Fitting an antibody to a helical face of mRpL10

The surface covered by this antibody centred on a helical stretch of Drosophila melanogaster mRpL10, the large ribosomal subunit protein uL10m. Hydrophobic side chains lay among charged and polar ones there, bordered by a strand, loops and neighbouring helices.

Target sequence: RGKINIQRPKAPHYERARVVAVTQPKYPELPKAKSCFKTRAERTQQQQENPYNEIIAREVRNWLDHSRLVAFFHLSSITADDIFRVRVQLHKQNLHLKSYGSKIIEQAVKNTRYEAIVPLFHSNHCIVFSPDPEKTAALLRIVRRVPQMVLLGGIVEETMLSRNQLVAYAQMPGLHAVQAQLVQTLSQAPGHLIQQLQAHQNSFVQVLDVHAKNQMNEETPKST

Starting antibody Fv: VH: EVQLVQSGAEVKKPGESLKISCKGSGYSFTSYWIGWVRQMPGKGLEWMGIIYPGDSYTRYSPSFQGQVTISADKSITTAYLQWSSLKASDTAMYYCARLDYGDYEPFDYWGQGTLVTVSS VL: DIVMTQTPLSSPVTLGQPASISCRSSQSLVHSDGNTYLSWLQQRPGQPPRLLIYKISNRFSGVPDRFSGSGAGTDFTLKISRVEAEDVGVYYCMQATRFPYTFGGGTKVEIK

Here is the predicted structure of the unmutated complex.
Amino acid sequence: RGKINIQRPKAPHYERARVVAVTQPKYPELPKAKSCFKTRAERTQQQQENPYNEIIAREVRNWLDHSRLVAFFHLSSITADDIFRVRVQLHKQNLHLKSYGSKIIEQAVKNTRYEAIVPLFHSNHCIVFSPDPEKTAALLRIVRRVPQMVLLGGIVEETMLSRNQLVAYAQMPGLHAVQAQLVQTLSQAPGHLIQQLQAHQNSFVQVLDVHAKNQMNEETPKST
Amino acid sequence: EVQLVQSGAEVKKPGESLKISCKGSGYSFTSYWIGWVRQMPGKGLEWMGIIYPGDSYTRYSPSFQGQVTISADKSITTAYLQWSSLKASDTAMYYCARLDYGDYEPFDYWGQGTLVTVSS
Amino acid sequence: DIVMTQTPLSSPVTLGQPASISCRSSQSLVHSDGNTYLSWLQQRPGQPPRLLIYKISNRFSGVPDRFSGSGAGTDFTLKISRVEAEDVGVYYCMQATRFPYTFGGGTKVEIK
């Protein structure tokens, strides 16, 4: 009966032991993963670690809940002075640069629709939060001068956007420009109504098509 | 700009209650922890506890657990430190300070301090 | 509780000369996330404390580059490369790796 598997293939044996050896006290004689009981030391250590992770995860959840713009970046090697200068520039535009551990981000987005962002944080990273989605263009302009920060994607108005979609969003004509055209049409009374309605219809449909496509891309998972 | 503005100095008698305040401005109040620090006359700094105004979660130093109450009112961006019954040994300068775990800068901004004098 | 021990208690320094302050913790300050939450604070006479250095060696906003921090594990050092008159005050180390947060006893820097 060749179910050696239970011992060898699963004895993780090396992987679990390696992780445990890095994080655990010096003298484990048996792999604790096979015990039905956690030791007193493991329970104590686990409880002590949870408060710190929970504290920071609360901050992340709160930033996610109150930010209309969230952008994710990969962060290459950068000096503390350089990252501080970037943070100051971003702060002037109401853009808040933050860094969190991947496990903390995973805990913060657990059981939310944002769980899909977790793989972005396997490497060194940072996140930019802002209540102002119109600041997307300013964000990209500032970060363009910082080659150590590589845009991975973002969230705008609770809609997840890929890197290319976020860049496209930042380049779109402002929604207020379309709203201003609509207000202008309504304010100009009957004399010029037909002419302006035709011009604004074409412009308005064009903007709605782009907006609808962006919303469909974010609301409907891509089947590619 | 980030500012923490504390309530004014207090002179009290032993046994009286007291609630001092720390009003935060220039930042998202619910996104940062507020900590309270005591400095007794001529002495160093002692951490008393912290609060996360976003959900009112609090942690106290064991030395101050049960001695004070830390609270916050996020609608007016204000944190509080209060005693139900002051002792002469509570005479000290009390500071509030902001903690940003996101950038790992604990106590990055401090209030101006509130001097509490409790004389018997 | 983690005990933070600062030396010296007082550091009289000639203007323009360097100063060095030591901080030792009773336990390692390396957090399970790999970071070391050791900070340095400056308290000028009659003023609240202000943050100088966080995570051992990172200068906070507005802190002159004459301030630098170093160390690892349990032994940490704050250096002022050229002491200026405005640097007079008490300097505290502080750990935020484990509750309760604790401060060193302080080091008074003064001009001779």

All binding outcomes and structures described here were computed by a model; none was measured. Antibody residues carry the prefix HC (heavy chain) or LC (light chain), and numbering runs sequentially along each chain. Each variant was built on, and compared with, the best design so far, called the incumbent.

1. HC D100Y, in CDR-H3, scored far above the starting design and became the incumbent. The original antibody could not be placed reliably on the target. Now the tyrosine lay against target E59 and K98 and hydrogen-bonded to target W63 and Y100. In this background, trading a negative charge near a glutamate for a ring with a polar tip plausibly helped settle the loop.

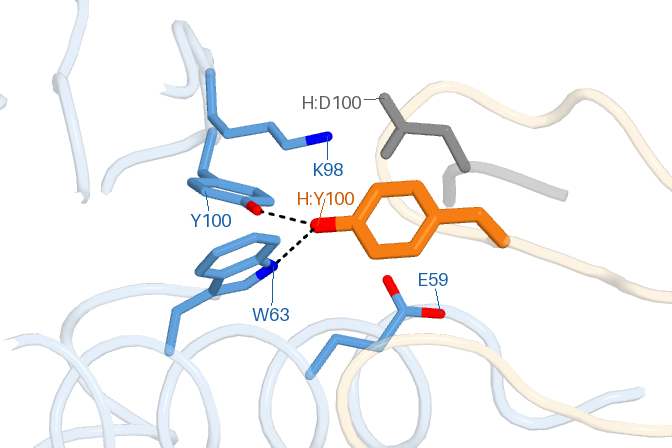
HC D100Y beside target E59, W63, K98 and Y100, with the old side chain in gray, the new one in orange and target residues in blue. These views use one predicted model apiece and draw its polar contacts as dashes; only those that persist from model to model count as bonds in the text.

2. HC I50F, HC Y100D and LC R98Q together ranked far lower, and no dependable binding arrangement remained. The variant gave up the new tyrosine and the salt bridge from LC R98 to target E49, while enlarging HC I50, which had made no lasting contact. The blame could not be divided among them.

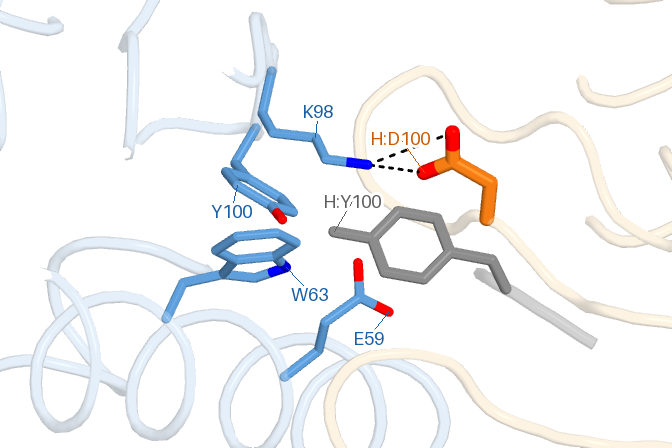
HC Y100D with target E59, W63, K98 and Y100.

3. Pairing HC Y100S with LC R98Q was predicted to be harmful. Serine hydrogen-bonded to target E59 but lacked the ring's reach, and glutamine only brushed target Y52 in place of the salt bridge. The antibody shifted, gaining contacts along CDR-H3 while HC W33 lost its packing against target E59 and HC Y52 left target R58.

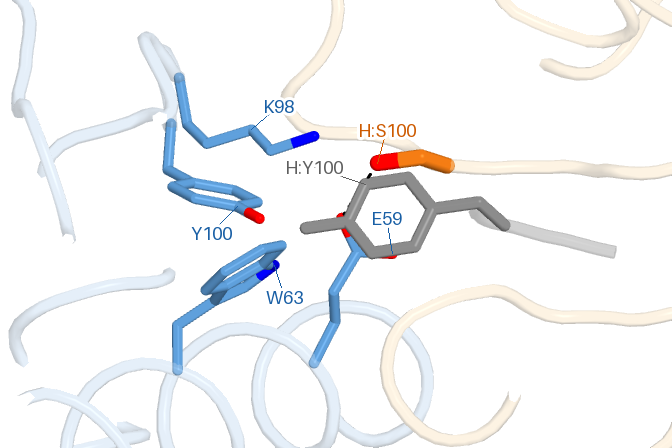
HC Y100S with target E59, W63, K98 and Y100.

4. A variant with HC Y100D, HC E105S and LC R98Q scored below the incumbent. Aspartate formed a salt bridge with target K98 but sat near the like charge of target E59, a mixed exchange for the tyrosine's contacts. Neither the serine nor the glutamine engaged the target, and the antibody moved, loosening the hold of CDR-H2 on target R58.

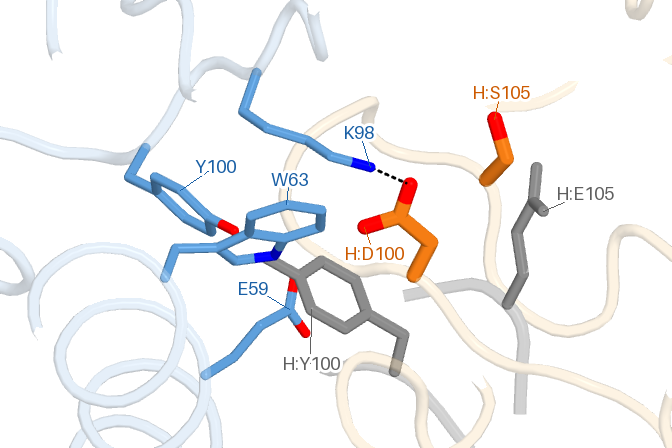
HC Y100D and HC E105S with target E59, W63, K98 and Y100.

5. HC E105F alone was predicted to destabilize the complex. Neither side chain made a persistent target contact, so the cause was unclear. Elsewhere, CDR-H1 gained contacts with target N62 and W63, while HC R59 lost target P51 and LC Y101 lost target N50.

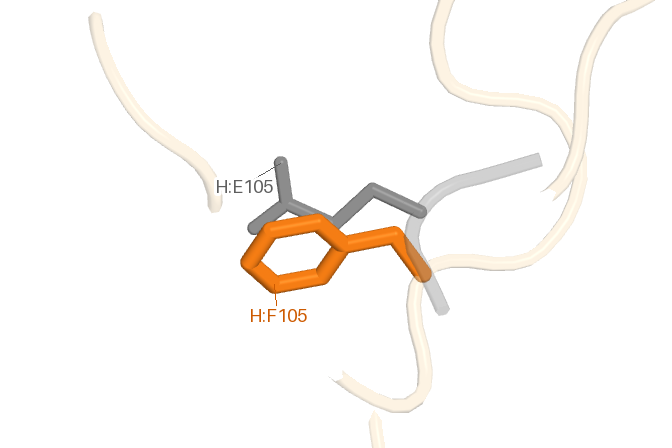
HC E105F, with no target residue close enough to draw.

6. HC S31H, in CDR-H1, ranked higher and was carried forward. Serine had rested against target W63. Histidine kept that contact and also reached target N62, both lying against it and forming a hydrogen bond. A flat ring with polar nitrogens seemed well suited to these aromatic and amide neighbours.

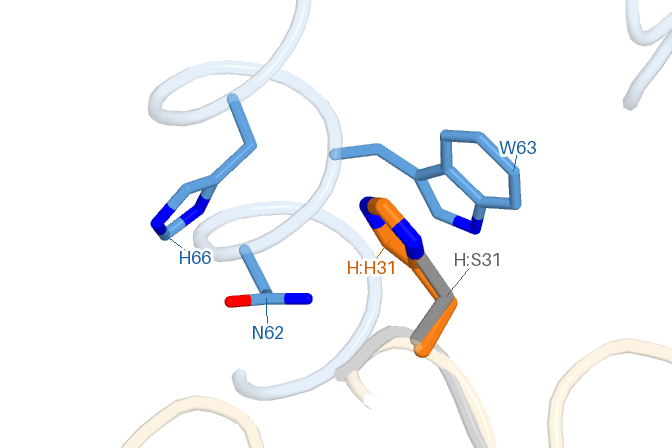
HC S31H with target N62, W63 and H66.

7. The combination of HC Y100D and LC D33Y scored about level with the incumbent, which stayed. The aspartate again traded ring contacts for a place between target K98 and E59. In CDR-L1, where LC D33 had only grazed target Y52, tyrosine hydrogen-bonded to target N53 and lay against target K103 and I104. Those additions may have offset heavy-chain contacts lost as the antibody shifted.

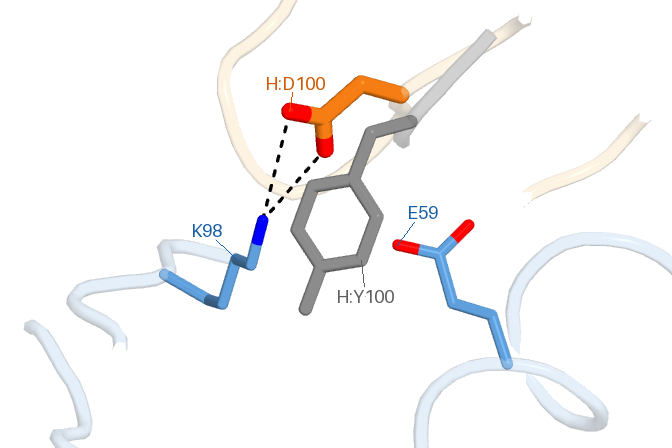
HC Y100D with target E59 and K98, the old binder overlaid on the new pose.

8. HC L99I, HC D103E, HC E105F and LC D33Y were predicted to be harmful as a set. HC D103 had formed a salt bridge with target K98, whereas glutamate merely skimmed target R87 and S99. LC Y33 met target K26, Y52 and N53, and HC I99 and HC F105 stayed clear of the target. The lost charge pair, along with lost hydrogen bonds to target N50 and W63, may have outweighed the gains.

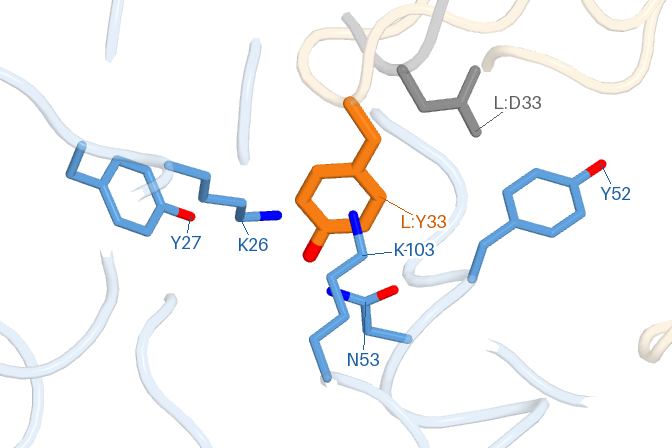
LC D33Y with target K26, Y27, Y52, N53 and K103.

9. HC D103E with HC E105F was predicted to be harmless, without displacing the incumbent. The longer acid switched its salt bridge from target K98 to target R87, and the phenylalanine again found no partner. Swapping one charge pair for another was consistent with an even result.

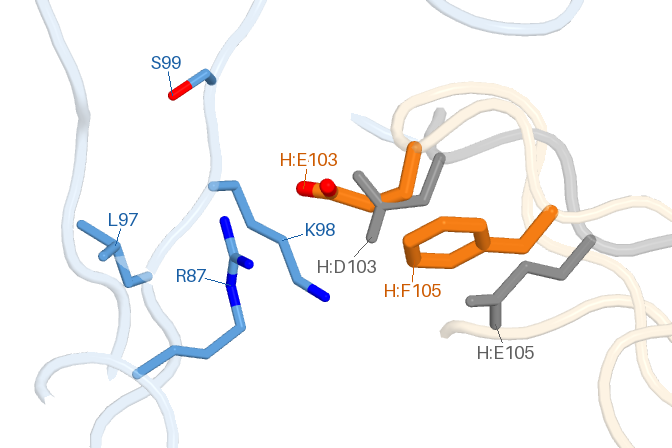
HC D103E and HC E105F with target R87, L97, K98 and S99.

10. HC W33Q, in CDR-H1, scored far below the incumbent. Tryptophan had spread across target I55, R58 and E59 and hydrogen-bonded to that glutamate. With glutamine, the antibody no longer had a reliable placement. An amide can donate a hydrogen bond but offers little of an indole's broad face, suggesting that the ring anchored the antibody on this helix.

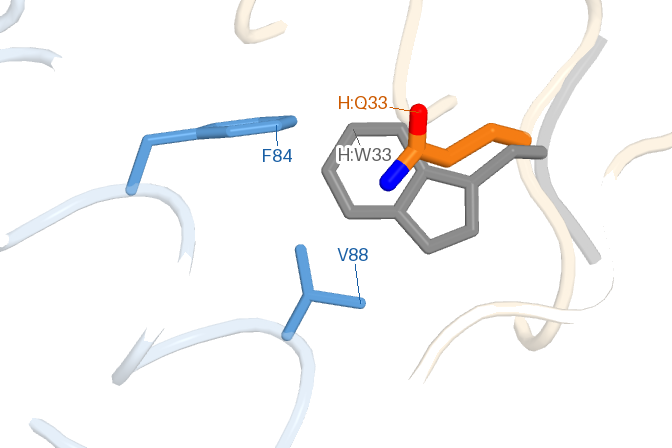
HC W33Q with target F84 and V88, the old binder overlaid on the new pose.

11. HC Y100D plus HC D103E ranked about the same as the incumbent and was not kept. The acids took separate partners, HC D100 pairing with target K98 and HC E103 with target R87. That arrangement apparently made up for the missing tyrosine contacts, the nearby charge of target E59 and the loss of HC W33's grip on that glutamate.

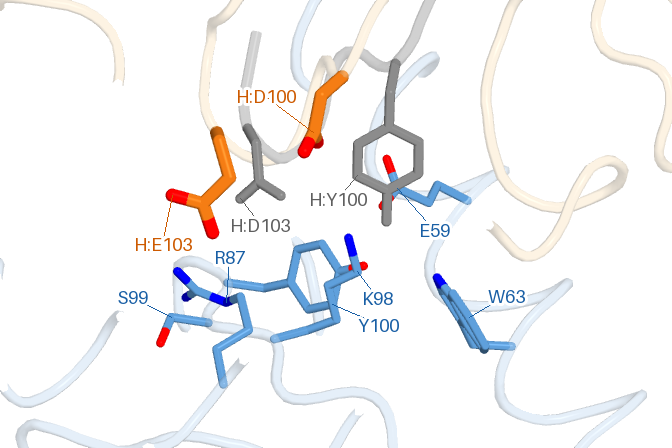
HC Y100D and HC D103E with target E59, W63, R87, K98, S99 and Y100.

12. HC L99I, HC Y100D, HC D103E and HC E105F together scored slightly above the incumbent and replaced it. The acids again paired with target K98 and R87, with HC E103 now also lying along the arginine. The antibody shifted, and HC F105 reached target Y52 as HC Y104 left it; HC I99 made no lasting contact. No single mutation could take the credit, though the result suggested that HC E105F, predicted to be harmful alone, depended on its surroundings.

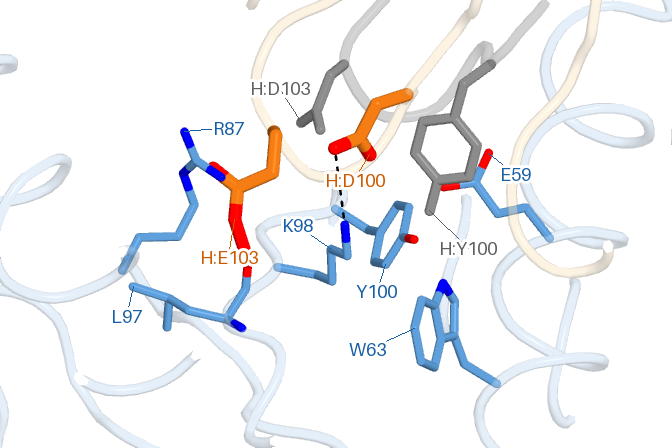
HC Y100D and HC D103E with target E59, W63, R87, L97, K98 and Y100.

13. A variant carrying HC H31L, HC W33T, HC Y52H, HC Y57R and HC Y101T ranked far lower. The original rings had covered the target helix from I55 to H66, with hydrogen bonds to target E59 and N62, and without them no convincing complex emerged. Losing the tryptophan might have been enough, as in variant 10, so the cost of the other mutations was unknown.

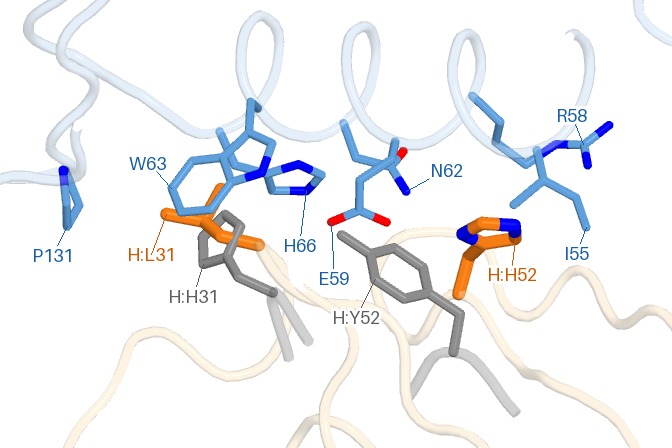
HC H31L and HC Y52H with target I55, R58, E59, N62, W63, H66 and P131.

14. HC G54S, HC Y104H, HC P106G, LC D33Y and LC R98Q were predicted to be slightly helpful together, and all were carried forward. Serine gave CDR-H2 a new hydrogen bond to target N62, although HC H31 let go of that residue. LC Y33 rested against target K103, where aspartate had only grazed target I104. HC H104 gave up the tyrosine's contact with target S99, HC G106 stayed off the target, and LC Q98 brushed target Y52. The new hydroxyl and the CDR-L1 ring were plausible contributors, but neither was tested alone.

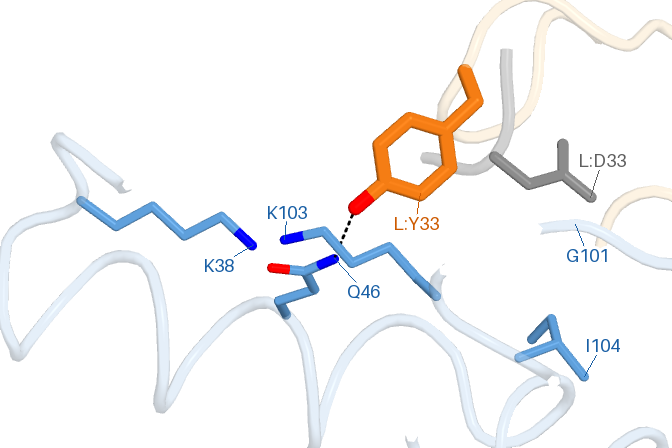
LC D33Y with target K38, Q46, G101, K103 and I104.

15. HC H104T with LC V30K was predicted to be harmless, and the incumbent stayed. Neither position held onto the target before or after, which fitted the result. New contacts from HC I50 to target I55 and from LC Y33 to target N53 brought no evident advantage.

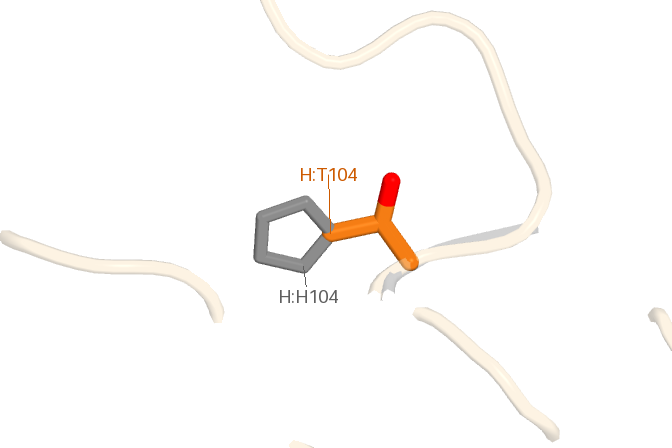
HC H104T, with no target residue close enough to draw.

16. LC Y101A, in CDR-L3, was predicted to stabilize the complex slightly and became the incumbent. The tyrosine had leaned on target Y52 and hydrogen-bonded to it, while alanine bonded to it through the backbone. LC A96 exchanged its own hydrogen bond for packing against that ring, and HC F105 moved off it. The smaller side chain may have let target Y52 settle more comfortably against the loop.

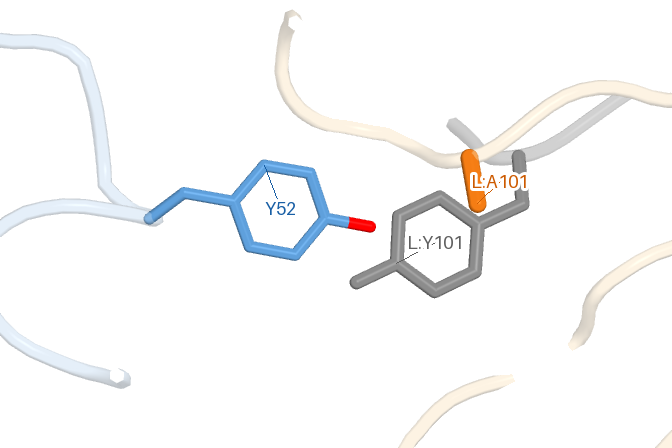
LC Y101A with target Y52.

17. LC Q98Y left the ranking essentially unchanged and was not adopted. Glutamine had sat against target N50, whereas tyrosine made only glancing contact with target Q46, N50 and Y52. CDR-L1 gained contacts with target Q47 and lost others with target N53, apparently an even trade.

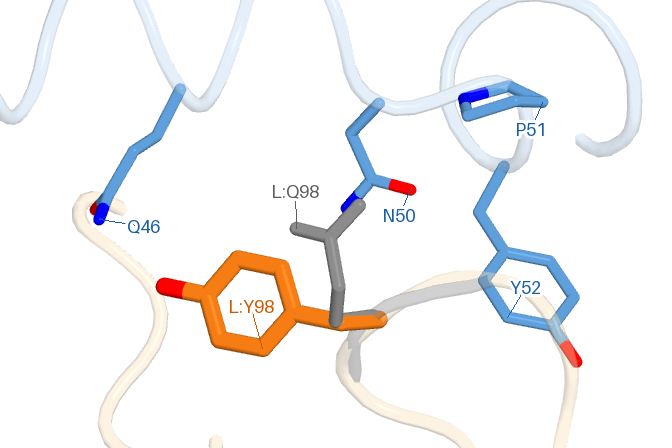
LC Q98Y with target Q46, N50, P51 and Y52.

18. HC W33V with HC Y101F was predicted to destabilize the complex greatly. Phenylalanine preserved the tyrosine's contacts with target Y52, I55, I56 and E59, including the backbone hydrogen bond. Valine, however, scarcely reached target I55 and E59, lost target R58 and could not replace the indole's hydrogen bond. Together with variant 10, this pointed to the missing tryptophan as the likelier cause.

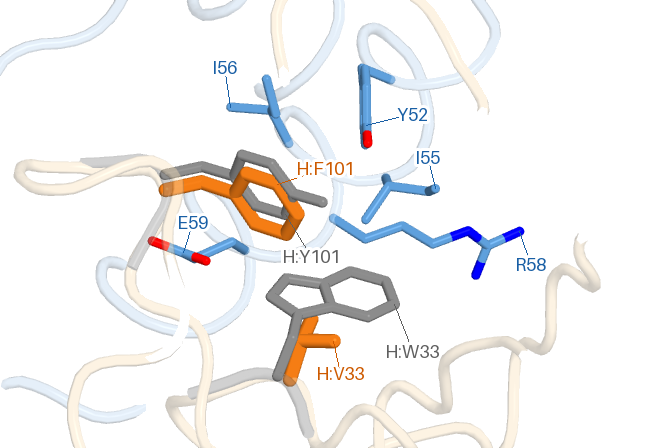
HC Y101F and HC W33V with target Y52, I55, I56, R58 and E59.

19. HC H104T, HC G106S and LC A101Y together scored slightly below the incumbent. Neither heavy-chain position engaged the target. The restored tyrosine lay against target Y52 without alanine's backbone hydrogen bond, and HC Y101 and LC A96 lost touch with that ring. This agreed with variant 16 in suggesting a mild preference for a small residue, though the heavy-chain mutations could have acted indirectly.

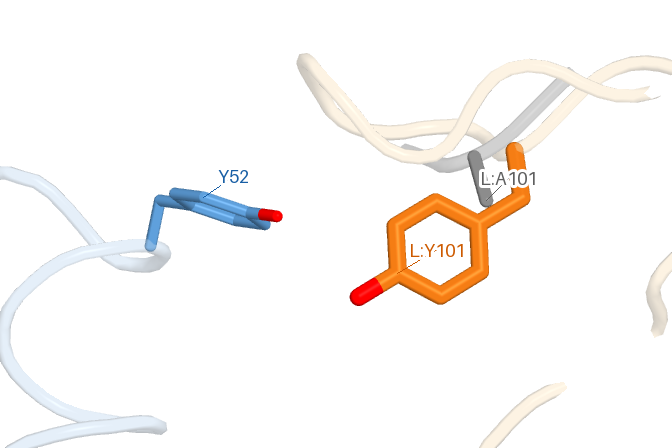
LC A101Y with target Y52.

The best design overall was variant 16, which ranked far higher than the start and had a confidently predicted interface. It carried HC S31H, HC G54S, HC L99I, HC D103E, HC Y104H, HC E105F and HC P106G, plus LC D33Y, LC R98Q and LC Y101A. HC position 100 had returned to its original aspartate.

Final sequence: VH: EVQLVQSGAEVKKPGESLKISCKGSGYSFTHYWIGWVRQMPGKGLEWMGIIYPSDSYTRYSPSFQGQVTISADKSITTAYLQWSSLKASDTAMYYCARIDYGEHFGFDYWGQGTLVTVSS VL: DIVMTQTPLSSPVTLGQPASISCRSSQSLVHSYGNTYLSWLQQRPGQPPRLLIYKISNRFSGVPDRFSGSGAGTDFTLKISRVEAEDVGVYYCMQATQFPATFGGGTKVEIK

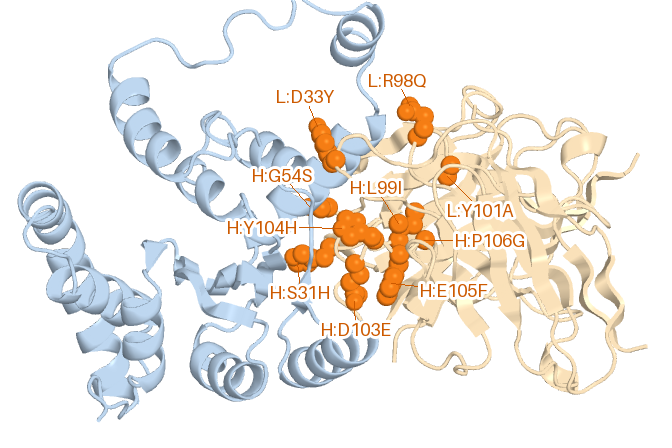
The whole final complex, with the target in pale blue, the binder in pale orange and side chains that differ from the start as orange spheres.

Above all, the predictions favored aromatic cover for the target helix from Y52 to W63. The clearest requirement was HC W33, lying across target I55 and R58 and hydrogen-bonding to target E59. HC Y52, HC Y101 and LC F99 extended that cover, though none was tested alone. Histidine at HC 31 scored above serine beside target W63, and polar groups on HC Y52 and HC S54 met target N62.

Around the helix, the favored design matched charges: HC D55 with target R58, HC D100 with target K98, HC E103 with target R87 and LC R59 with target D81. HC position 100 depended on context, with tyrosine strongly preferred at first and aspartate accommodated once other positions had changed. The predictions mildly favored alanine at LC 101 beside target Y52 and accepted tyrosine at LC 33 near target K103, while HC 104 and LC 98 appeared tolerant in the later designs. The main thing to avoid was replacing HC W33 with a smaller side chain, since every variant that did so ranked far lower.